# A minibinder interface on an Acidobacteriota DUF2384 protein

This site on the DUF2384 domain-containing protein from an Acidobacteriota bacterium posed a problem of mixed chemistry. Aromatic and aliphatic side chains lay among charges, hydroxyls and accessible backbone groups, and a binder had to cover greasy surface while compensating any polar group it cut off from water.

Target sequence: MKNSGTPIQHTDRWSAERLLGLELQSANDLVASIIRGLPVECLETCATNSGLAVDALASVVGLHPAKLGRRIAKGRLTSAESDHLVSLANTIACVMNLFSGEKVTAAKWFITPSPTLGNITPLQMTRTHAGCRAVETVLGRLEHGVFN

Starting minibinder: SSEEEIEEIKKELDELLEQAKTTSDADAVDVILNAARAGRKLLALDPNTDKVRETRDRMVEIFEKRGEELNAVIARVLFRRVLEHAEKAAAAA

Predicted complex (target, then binder):
């Protein structure tokens, strides 16, 4: 039996690092990168990998257009913006992994208002770290709740 | 007996479909999870049943008609994983 023609799901697991295009050697490297400030390009890389709009991701992490322009000119996000972007990317990775890498379906889920979340979108919920954890808790129940 | 257990699970699935029609937003994820768990157990006992696919389609329809698009997607995804898992288990046996 060969796997030709079938996507290799176990080798395509998403992570925050992969969504952001970061090549890190350790968890300490991630913390250092957040403290230094991630390259502003991580927003576009995340948008490409997730299928979410760049301006939607920027809005979630507090980057209205004028601020984003300043970050593009500087080349780096602040430490706080970077920390939030990593939390958001972790949540996006959970959604994409639940949907087996079908990024159109995952992106649709993120931007569809949810009665469970008080008629806001999951993406809007991720405006705080607590919101990211709440979304991830629901996703974890779905990911692991049927098969152990 | 296995036949009694199969019928109990089919009844449970029907009850969960009734719950899906009126469940609150807070309870919807639990209803979907319970249905997927029951579907997994049913396929282990009765691999040729159509009941799990029928329940998936009905639950998706219920949530779509209620305007609960996210819950419809979650139901579709979880039932797809249940059905794929059963196909893998049948192939391994």
């Amino acid at each position: 039996m060969k796997n030709s023609g079938t996507p290799i799901q176990h080798t395509d697991r998403w992570s925050a690092e992969r969504l952001l295009g970061l090549e890190l050697q350790s968890a300490n490297d991630l913390v250092a990168s957040i403290i230094r400030g991630l390259p502003v390009e991580c927003l576009e890389t995340c948008a490409t990998n997730s299928g979410l709009a760049v301006d939607a991701l920027a809005s979630v992490v507090g980057l209205h257009p004028a601020k984003l322009g300043r970050r593009i000119a500087k080349g780096r996000l602040t430490s706080a913006e970077s920390d939030h972007l990593v939390s958001l990317a972790n949540t996006i990775a959970c959604v994409m992994n639940l949907f087996s890498g079908e990024k159109v379906t995952a992106a649709k889920w993120f931007i569809t208002p949810s009665p469970t979340l008080g008629n806001i979108t999951p993406l809007q919920m991720t405006r705080t770290h607590a919101g990211c954890r709440a979304v991830e808790t629901v996703l974890g129940r779905l990911e692991h709740g049927v098969f152990n | 007996s296995s036949e009694e257990e199969i019928e109990e699970i089919k009844k449970e699935l029907d009850e969960l479909l009734e719950q899906a029609k009126t469940t609150s937003d807070a309870d919807a994820v639990d209803v979907i999870l319970n249905a997927a768990r029951a579907g997994r157990k049913l396929l282990a006992l009765d691999p040729n049943t159509d009941k799990v696919r029928e329940t998936r389609d009905r639950m998706v329809e219920i949530f779509e008609k209620r305007g609960e698009e996210l819950n419809a997607v979650i139901a579709r995804v979880l039932f797809r994983r249940v059905l794929e898992h059963a196909e893998k288990a049948a192939a391994a046996a």

All complexes described here were computer models, and every binding outcome was predicted from them rather than measured.

The 93-residue binder met the target through two helices. Helix 2 lay against target Pro115, Thr116 and the stretch from Arg141 to Phe147, while helix 4 crossed target Leu98, Phe99 and Trp109. Edits always refer to the binder, and residues numbered above 93 belong to the target. Each step applied several edits to the template, the best design so far, and was judged against it. Edits were carried forward only when they produced a new template.

## The start of helix 4 and its surroundings

Step 1, Leu33Thr/Glu68Leu/Leu70Ser, was expected to give a much stronger binder, and it became the template. On helix 4, Leu70 had rested against target Trp109, Thr112, Ser114 and Pro122. The smaller serine stayed against Ser114 and hydrogen-bonded to Trp109, while nearby binder Ile74 gained contact with Phe99 and Trp109.

On helix 2, Thr33 kept only Gly145 of the leucine's partners, and binder Asp30 lost its salt bridge to Arg141. Leu68, in a loop, merely grazed Pro115. A small polar residue at 70 may have let helix 4 settle onto the aromatic rings, though no edit was tested alone.

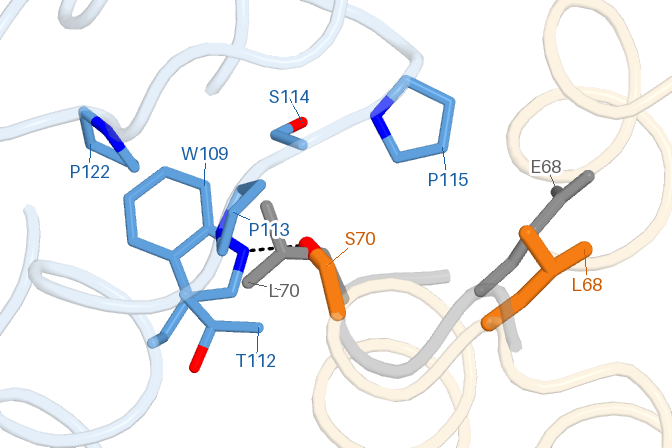
Leu70Ser and Glu68Leu near target Trp109, Ser114 and Pro115, with old side chains in gray, new ones in orange and target residues in blue. Throughout, dashed lines are the polar contacts of just the one model drawn; the text counts only contacts that most of the models share.

## Helix 4 across target Phe99 and Trp109

Step 2 made Val73Ile/Glu84Ala/His85Glu, and the result, expected to be a stronger binder, took over as template. Isoleucine kept the valine's contacts with target Phe99 and Trp109 and, with its extra carbon, also reached Lys108. Farther along helix 4, Ala84 gave up a faint contact with Ser100, and Glu85 only brushed Phe147, where histidine had sat closely. Fuller packing at 73 was a plausible but unproven cause.

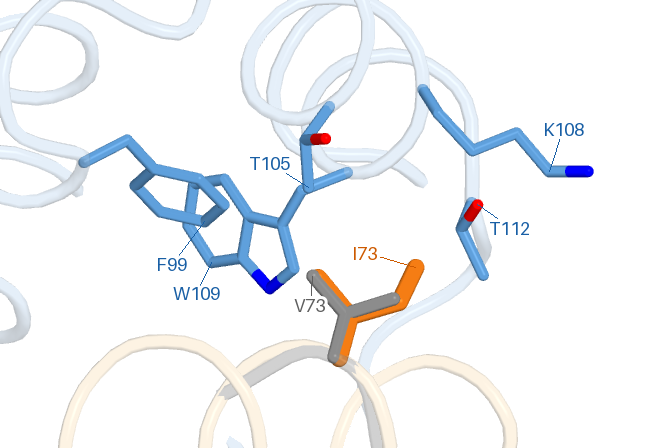
Val73Ile beside target Phe99, Lys108 and Trp109.

With Asp25Pro/Ala26Glu/Val77Gln, step 3 was expected to bind about as well as the template, which stayed in place. Gln77 preserved the valine's contact with target Phe99 and added hydrogen bonds to Ser100 and the Leu98 backbone. These may only have repaid the cost of taking an amide out of water. On helix 2, positions 25 and 26 kept their partners in the target loop at Pro115 and Thr116.

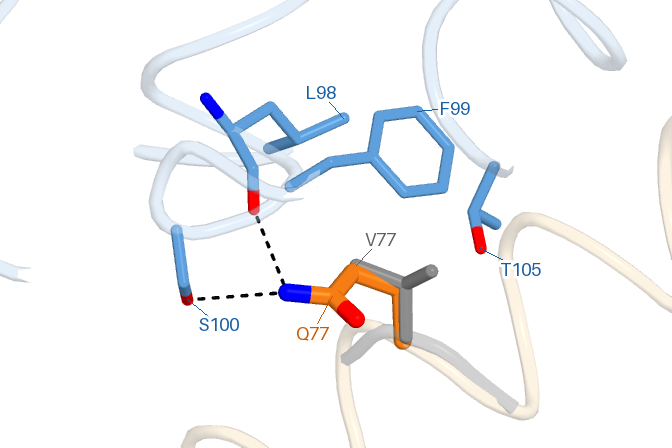
Val77Gln with target Leu98, Phe99 and Ser100.

Step 4, Glu8Arg/Arg40Lys/Val77Gln, left expected binding essentially unchanged and was not kept. Gln77 formed the same hydrogen bonds as before. On helix 2, Lys40 exchanged the arginine's contact with target Phe147 for a hydrogen bond to the Val146 backbone, apparently an even trade. Position 8, on helix 1, had no lasting target contact in either form.

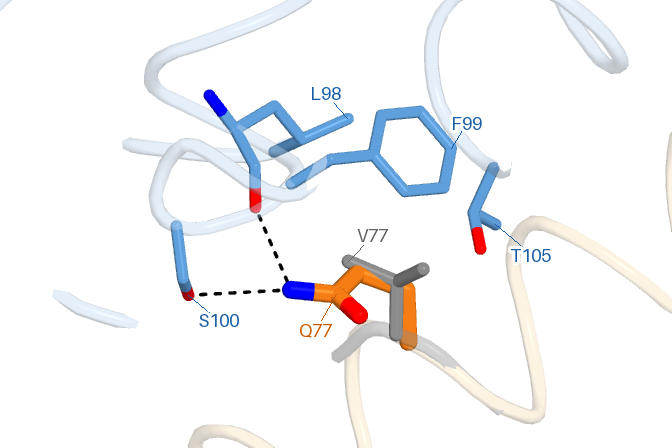
Val77Gln among target Leu98, Phe99, Ser100 and Thr105.

Val29Leu/Ile73Tyr/Val77Tyr, in step 5, was expected to make a much weaker binder. Tyr73 met the same target residues as isoleucine, Tyr77 extended to Glu102 and hydrogen-bonded to Thr105, and Leu29 on helix 2 added Thr116. The contacts alone did not explain the loss. Two large rings one helical turn apart may have been too bulky for a close fit over Phe99.

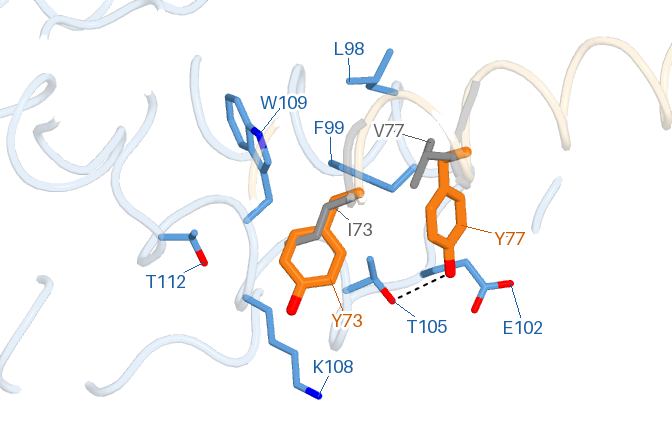
Ile73Tyr and Val77Tyr facing target Phe99, Glu102, Thr105 and Trp109.

Step 6 combined Asp25Pro/Arg40Lys/Val77Gln and was expected to be neither a stronger nor a weaker binder, so the template stood. Pro25 lay against target Pro115 as the aspartate had, Lys40 again bonded to the Val146 backbone, and Gln77 bonded to Leu98 and Ser100. Across three backgrounds, glutamine at 77 looked tolerated, but its added hydrogen bonds brought no evident benefit.

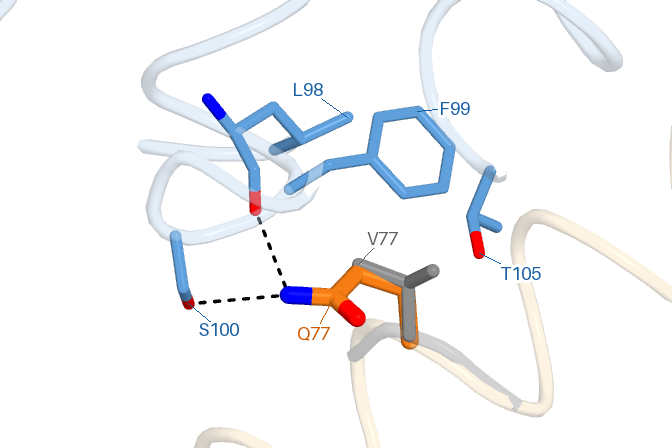
Val77Gln next to target Leu98, Phe99 and Ser100.

A weaker binder was expected from step 7, Ala26Gly/Glu69Leu/Ile73Phe. Glu69, early in helix 4, had formed a salt bridge with target Lys108 and leaned on Thr112, whereas leucine lost the bridge and scarcely reached Thr112. Phe73 added Thr105 to the isoleucine's partners. The missing charge pair, the ring's bulk or glycine's tendency to loosen a helix could each have contributed.

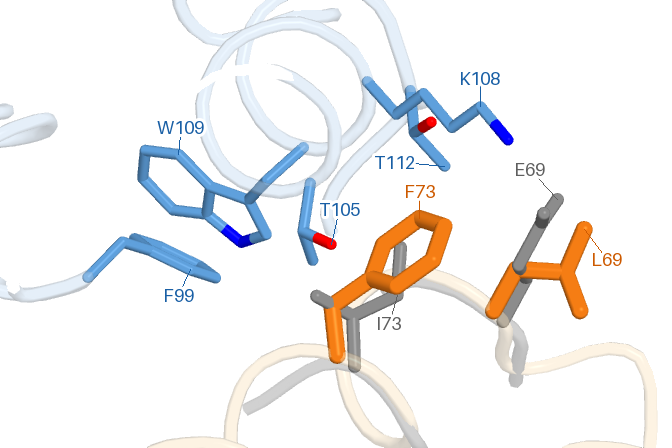
Ile73Phe and Glu69Leu near target Phe99, Lys108, Trp109 and Thr112.

## Where helices 2 and 4 meet target Leu142

Step 8 introduced Val29Ile/Ile73Phe/Ile74Phe and was expected to yield a weaker binder. Phe74 kept target Trp109 and Leu142 but exchanged Phe99 for Leu98 and Val138. Phe73 spread onto Thr105 and Thr112, and Ile29 added Arg141. Since binder Glu69 was intact this time, the result suggested that added bulk could be costly in its own right, even when it touched more of the target.

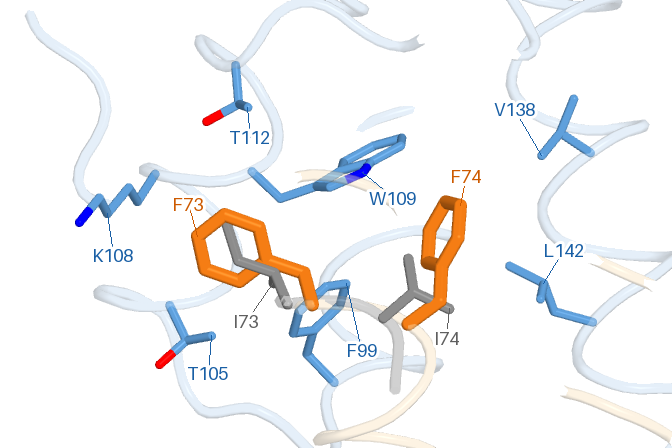
Ile73Phe and Ile74Phe with target Phe99, Trp109, Val138 and Leu142.

For step 9, Val29Ala/Ala36Gln/Ile74Val, the expectation was a much weaker binder. Ala29 had only a tenuous hold on target Leu142, and Val74 no longer reached Phe99. On helix 2, Gln36 replaced the alanine's contact with Val146 by a hydrogen bond to the Leu142 backbone, while binder Arg40, Arg81 and Val82 all lost Phe147. The shorter side chains probably thinned the hydrophobic packing, and the longer glutamine may have displaced the target's C-terminal end.

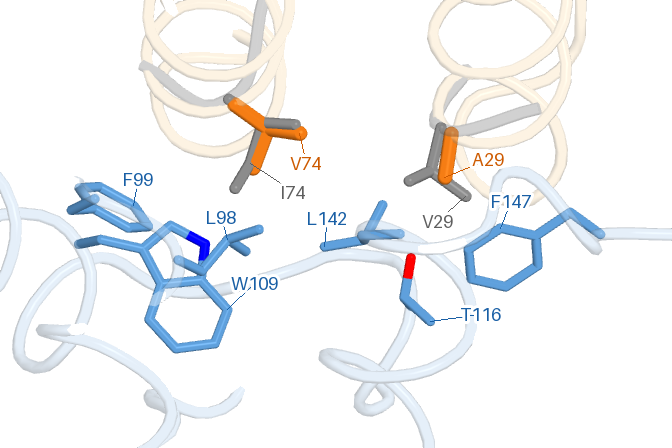
Ile74Val and Val29Ala beside target Phe99, Trp109 and Leu142.

Step 10, Val29Leu/Leu68Phe/Ile73Val, was expected to be a weaker binder. Leu29 still met target Leu142, and Phe68 skimmed Pro115 as lightly as leucine had. The clearest loss was the contact between position 73 and Lys108. This agreed with the reading of step 2, although a poorer fit of leucine at 29 could not be excluded.

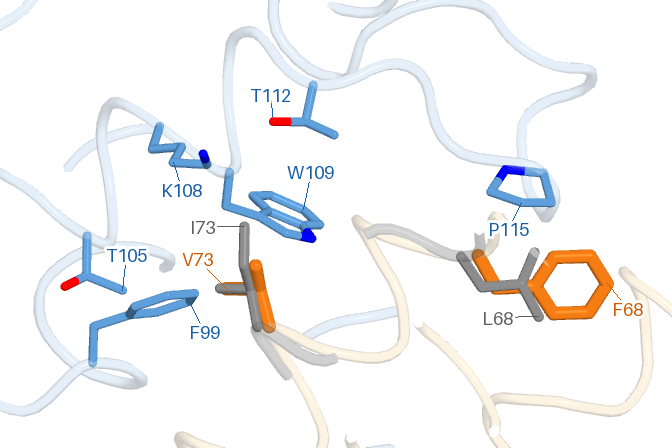
Ile73Val and Leu68Phe near target Phe99, Lys108, Trp109 and Pro115.

## The far end of helix 4, by target Glu143 and Phe147

Arg40Phe/Val77Ile/Arg81Val made step 11 a design expected to bind more weakly. Binder Arg81 had hydrogen-bonded to the target's Leu98 backbone, paired with Glu143 and lain against Phe147. Valine retained only Phe147. Phe40 kept the contact that Arg40 had made with that ring, and Ile77 added Leu98 and Thr105, but binder Ile74 lost Phe99 and Val82 lost Phe147. The extra hydrophobic surface apparently did not make up for these losses.

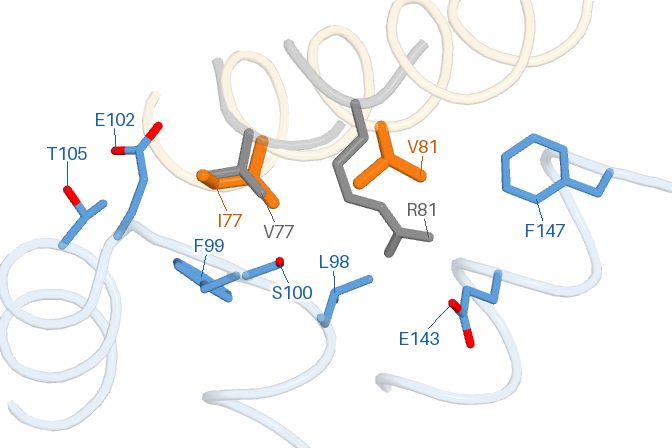
Arg81Val and Val77Ile with target Leu98, Phe99, Glu143 and Phe147.

In step 12, Arg37Gln/Arg80Gln/Arg81Val was expected to produce a weaker binder. Val81 again lacked the arginine's polar bonds. On helix 2, Gln37 touched target Val146 but gave up the hydrogen bond to the Gly145 backbone, and Gln80 fell away from Glu102. The shared edit cast suspicion on Val81, though all three arginines had been removed together.

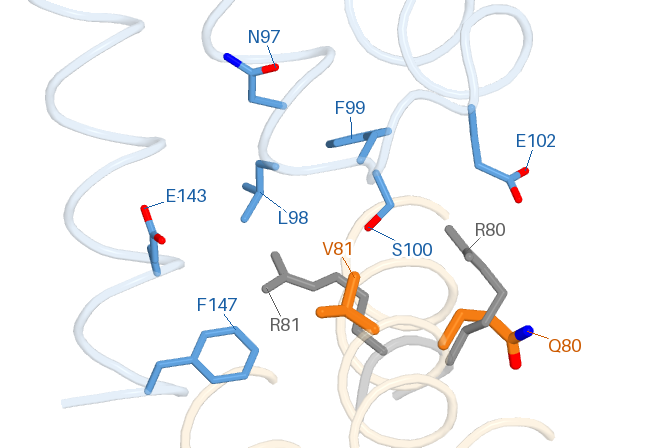
Arg81Val and Arg80Gln near target Leu98, Glu102, Glu143 and Phe147.

## The rim around the hydrophobic patch

Step 13 applied Thr33Leu/Ser70Leu/Ile73Val, and a much weaker binder was expected. All three edits restored starting residues. Leu70 lay against target Trp109, Thr112 and Pro122, with a backbone hydrogen bond to Trp109 in place of the serine's bond. Binder Ile74 lost Phe99, Val73 lost Lys108, and Leu33 regained Leu142. Leu68 was still present and did not rescue the design, which hinted that the gain in step 1 had come from position 33 or 70.

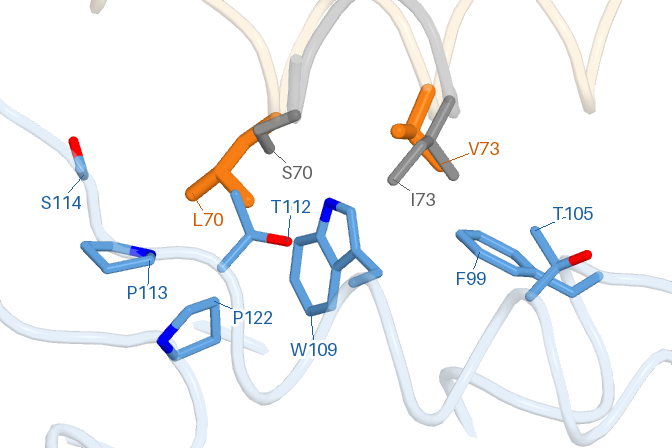
Ser70Leu and Ile73Val among target Phe99, Trp109, Ser114 and Pro122.

Thr33Ile/Arg37Lys/Arg81Glu, in step 14, was expected to be a comparable binder and was not carried forward. Glu81 lost the arginine's bonds to target Leu98 and Glu143, but stayed on Phe147 and hydrogen-bonded to Ser100. Lys37 lost the Gly145 hydrogen bond, and Ile33 picked up Leu142 as binder Val29 let go of it. Set beside the valine variants, this suggested that position 81 needed reach and a polar partner more than a positive charge. It also suggested that position 33 could accept a hydrophobic side chain.

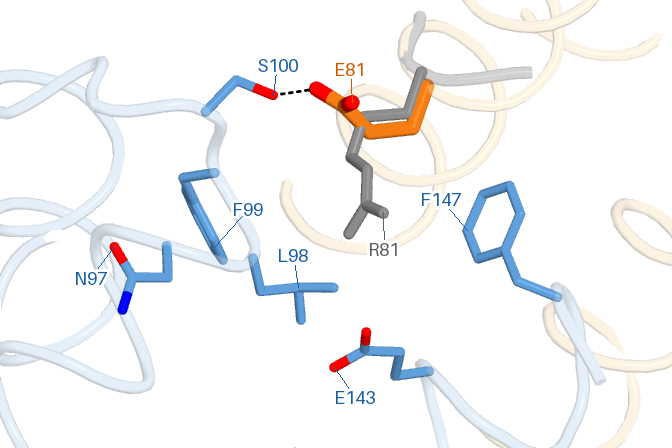
Arg81Glu beside target Leu98, Ser100, Glu143 and Phe147.

Step 15, Val29Glu/Arg80Phe/Arg81Val, gave a design expected to be a weaker binder. Glu29 hydrogen-bonded to target Thr116 but brought a charge close to hydrophobic Leu142. Phe80 stayed against Glu102 with no positive charge to complement it, and Val81 once more held only Phe147. Each could be read as a mismatch between a side chain's polarity and its surroundings.

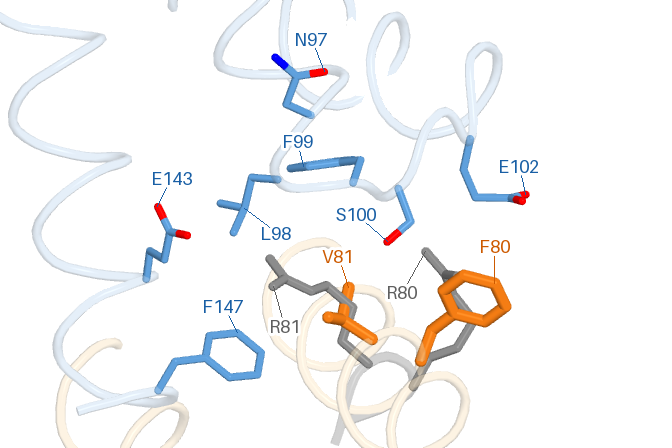
Arg81Val and Arg80Phe facing target Glu102, Glu143 and Phe147.

From Leu68Met/Glu69Met/Ile73Phe in step 16, a much weaker binder was expected. Met69 could not form the salt bridge to target Lys108, Phe73 again extended to Thr105, and Met68 made no persistent contact. Binder Thr33 also moved from Gly145 to Leu142. As in step 7, an uncharged residue at 69 came with a ring at 73, so their costs could not be separated.

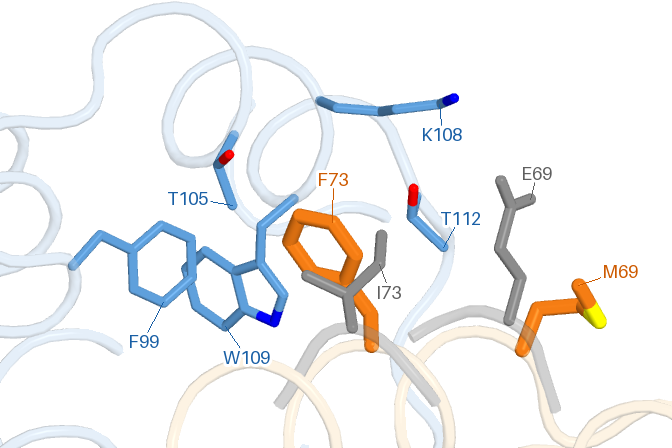
Ile73Phe and Glu69Met with target Thr105, Lys108, Trp109 and Thr112.

Step 17 made Glu69Ile/Ser70His/Leu78Phe and was expected to be a much weaker binder. Ile69 remained on target Thr112 without the Lys108 salt bridge, and His70 remained on Ser114 without the Trp109 hydrogen bond. In the middle of helix 4, Phe78 pressed against Leu98, Leu142, Val146 and Phe147, which leucine had only skirted, and also reached Glu143, while binder Ile74 lost Leu142. The broken polar bonds, perhaps with crowding by the ring, were the likely cause.

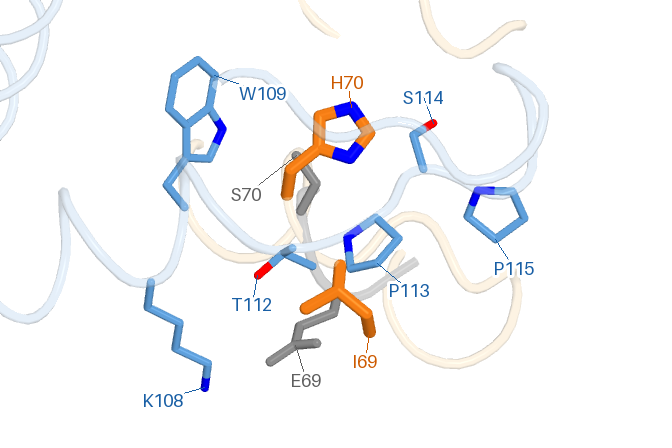
Ser70His and Glu69Ile near target Lys108, Trp109, Thr112 and Ser114.

## The interface as a whole

The best design was the template from step 2, carrying Leu33Thr/Glu68Leu/Leu70Ser/Val73Ile/Glu84Ala/His85Glu. It was expected to be a much stronger binder than the starting design, and its interface was modelled with confidence.

Final sequence: SSEEEIEEIKKELDELLEQAKTTSDADAVDVITNAARAGRKLLALDPNTDKVRETRDRMVEIFEKRGLESNAIIARVLFRRVLAEAEKAAAAA

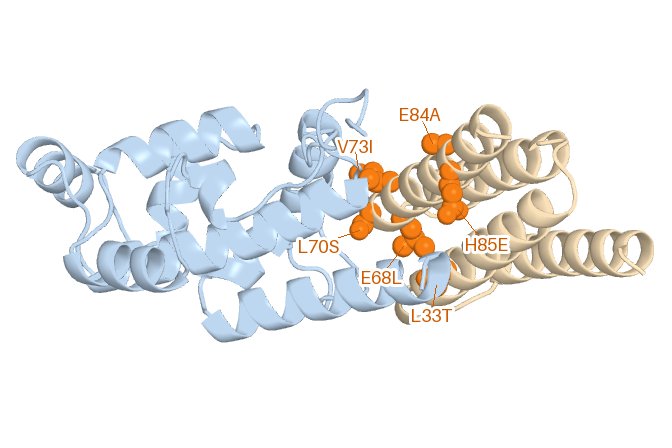
The whole final complex, with the target in pale blue, the binder in pale orange and side chains that differ from the start as orange spheres.

The predictions favored a center of medium-sized aliphatic side chains, with binder Ile73, Ile74, Val77 and Val29 covering target Phe99, Trp109 and Leu142. Beside it they favored Glu69 paired with target Lys108, a small Ser70 hydrogen-bonded to Trp109, and a long polar residue at 81 that could lie on Phe147 while bonding nearby. Binder Thr33, Ala36, Arg37, Arg40 and Val82 covered the target from Gly145 to Phe147. Pro25, Ile33, Lys37, Lys40, Gln77 and Glu81 appeared to be acceptable alternatives with no predicted advantage.

Because edits always came in groups, each preference remained an inference. The predictions disfavored designs that put aromatic rings at 73, 74, 77 or 78, shortened 29 and 74 while enlarging 36, put bulk at 70, or made 69 or 81 hydrophobic. Overall they favored a close aliphatic fit over the target's rings, with the polar bonds on either side kept intact.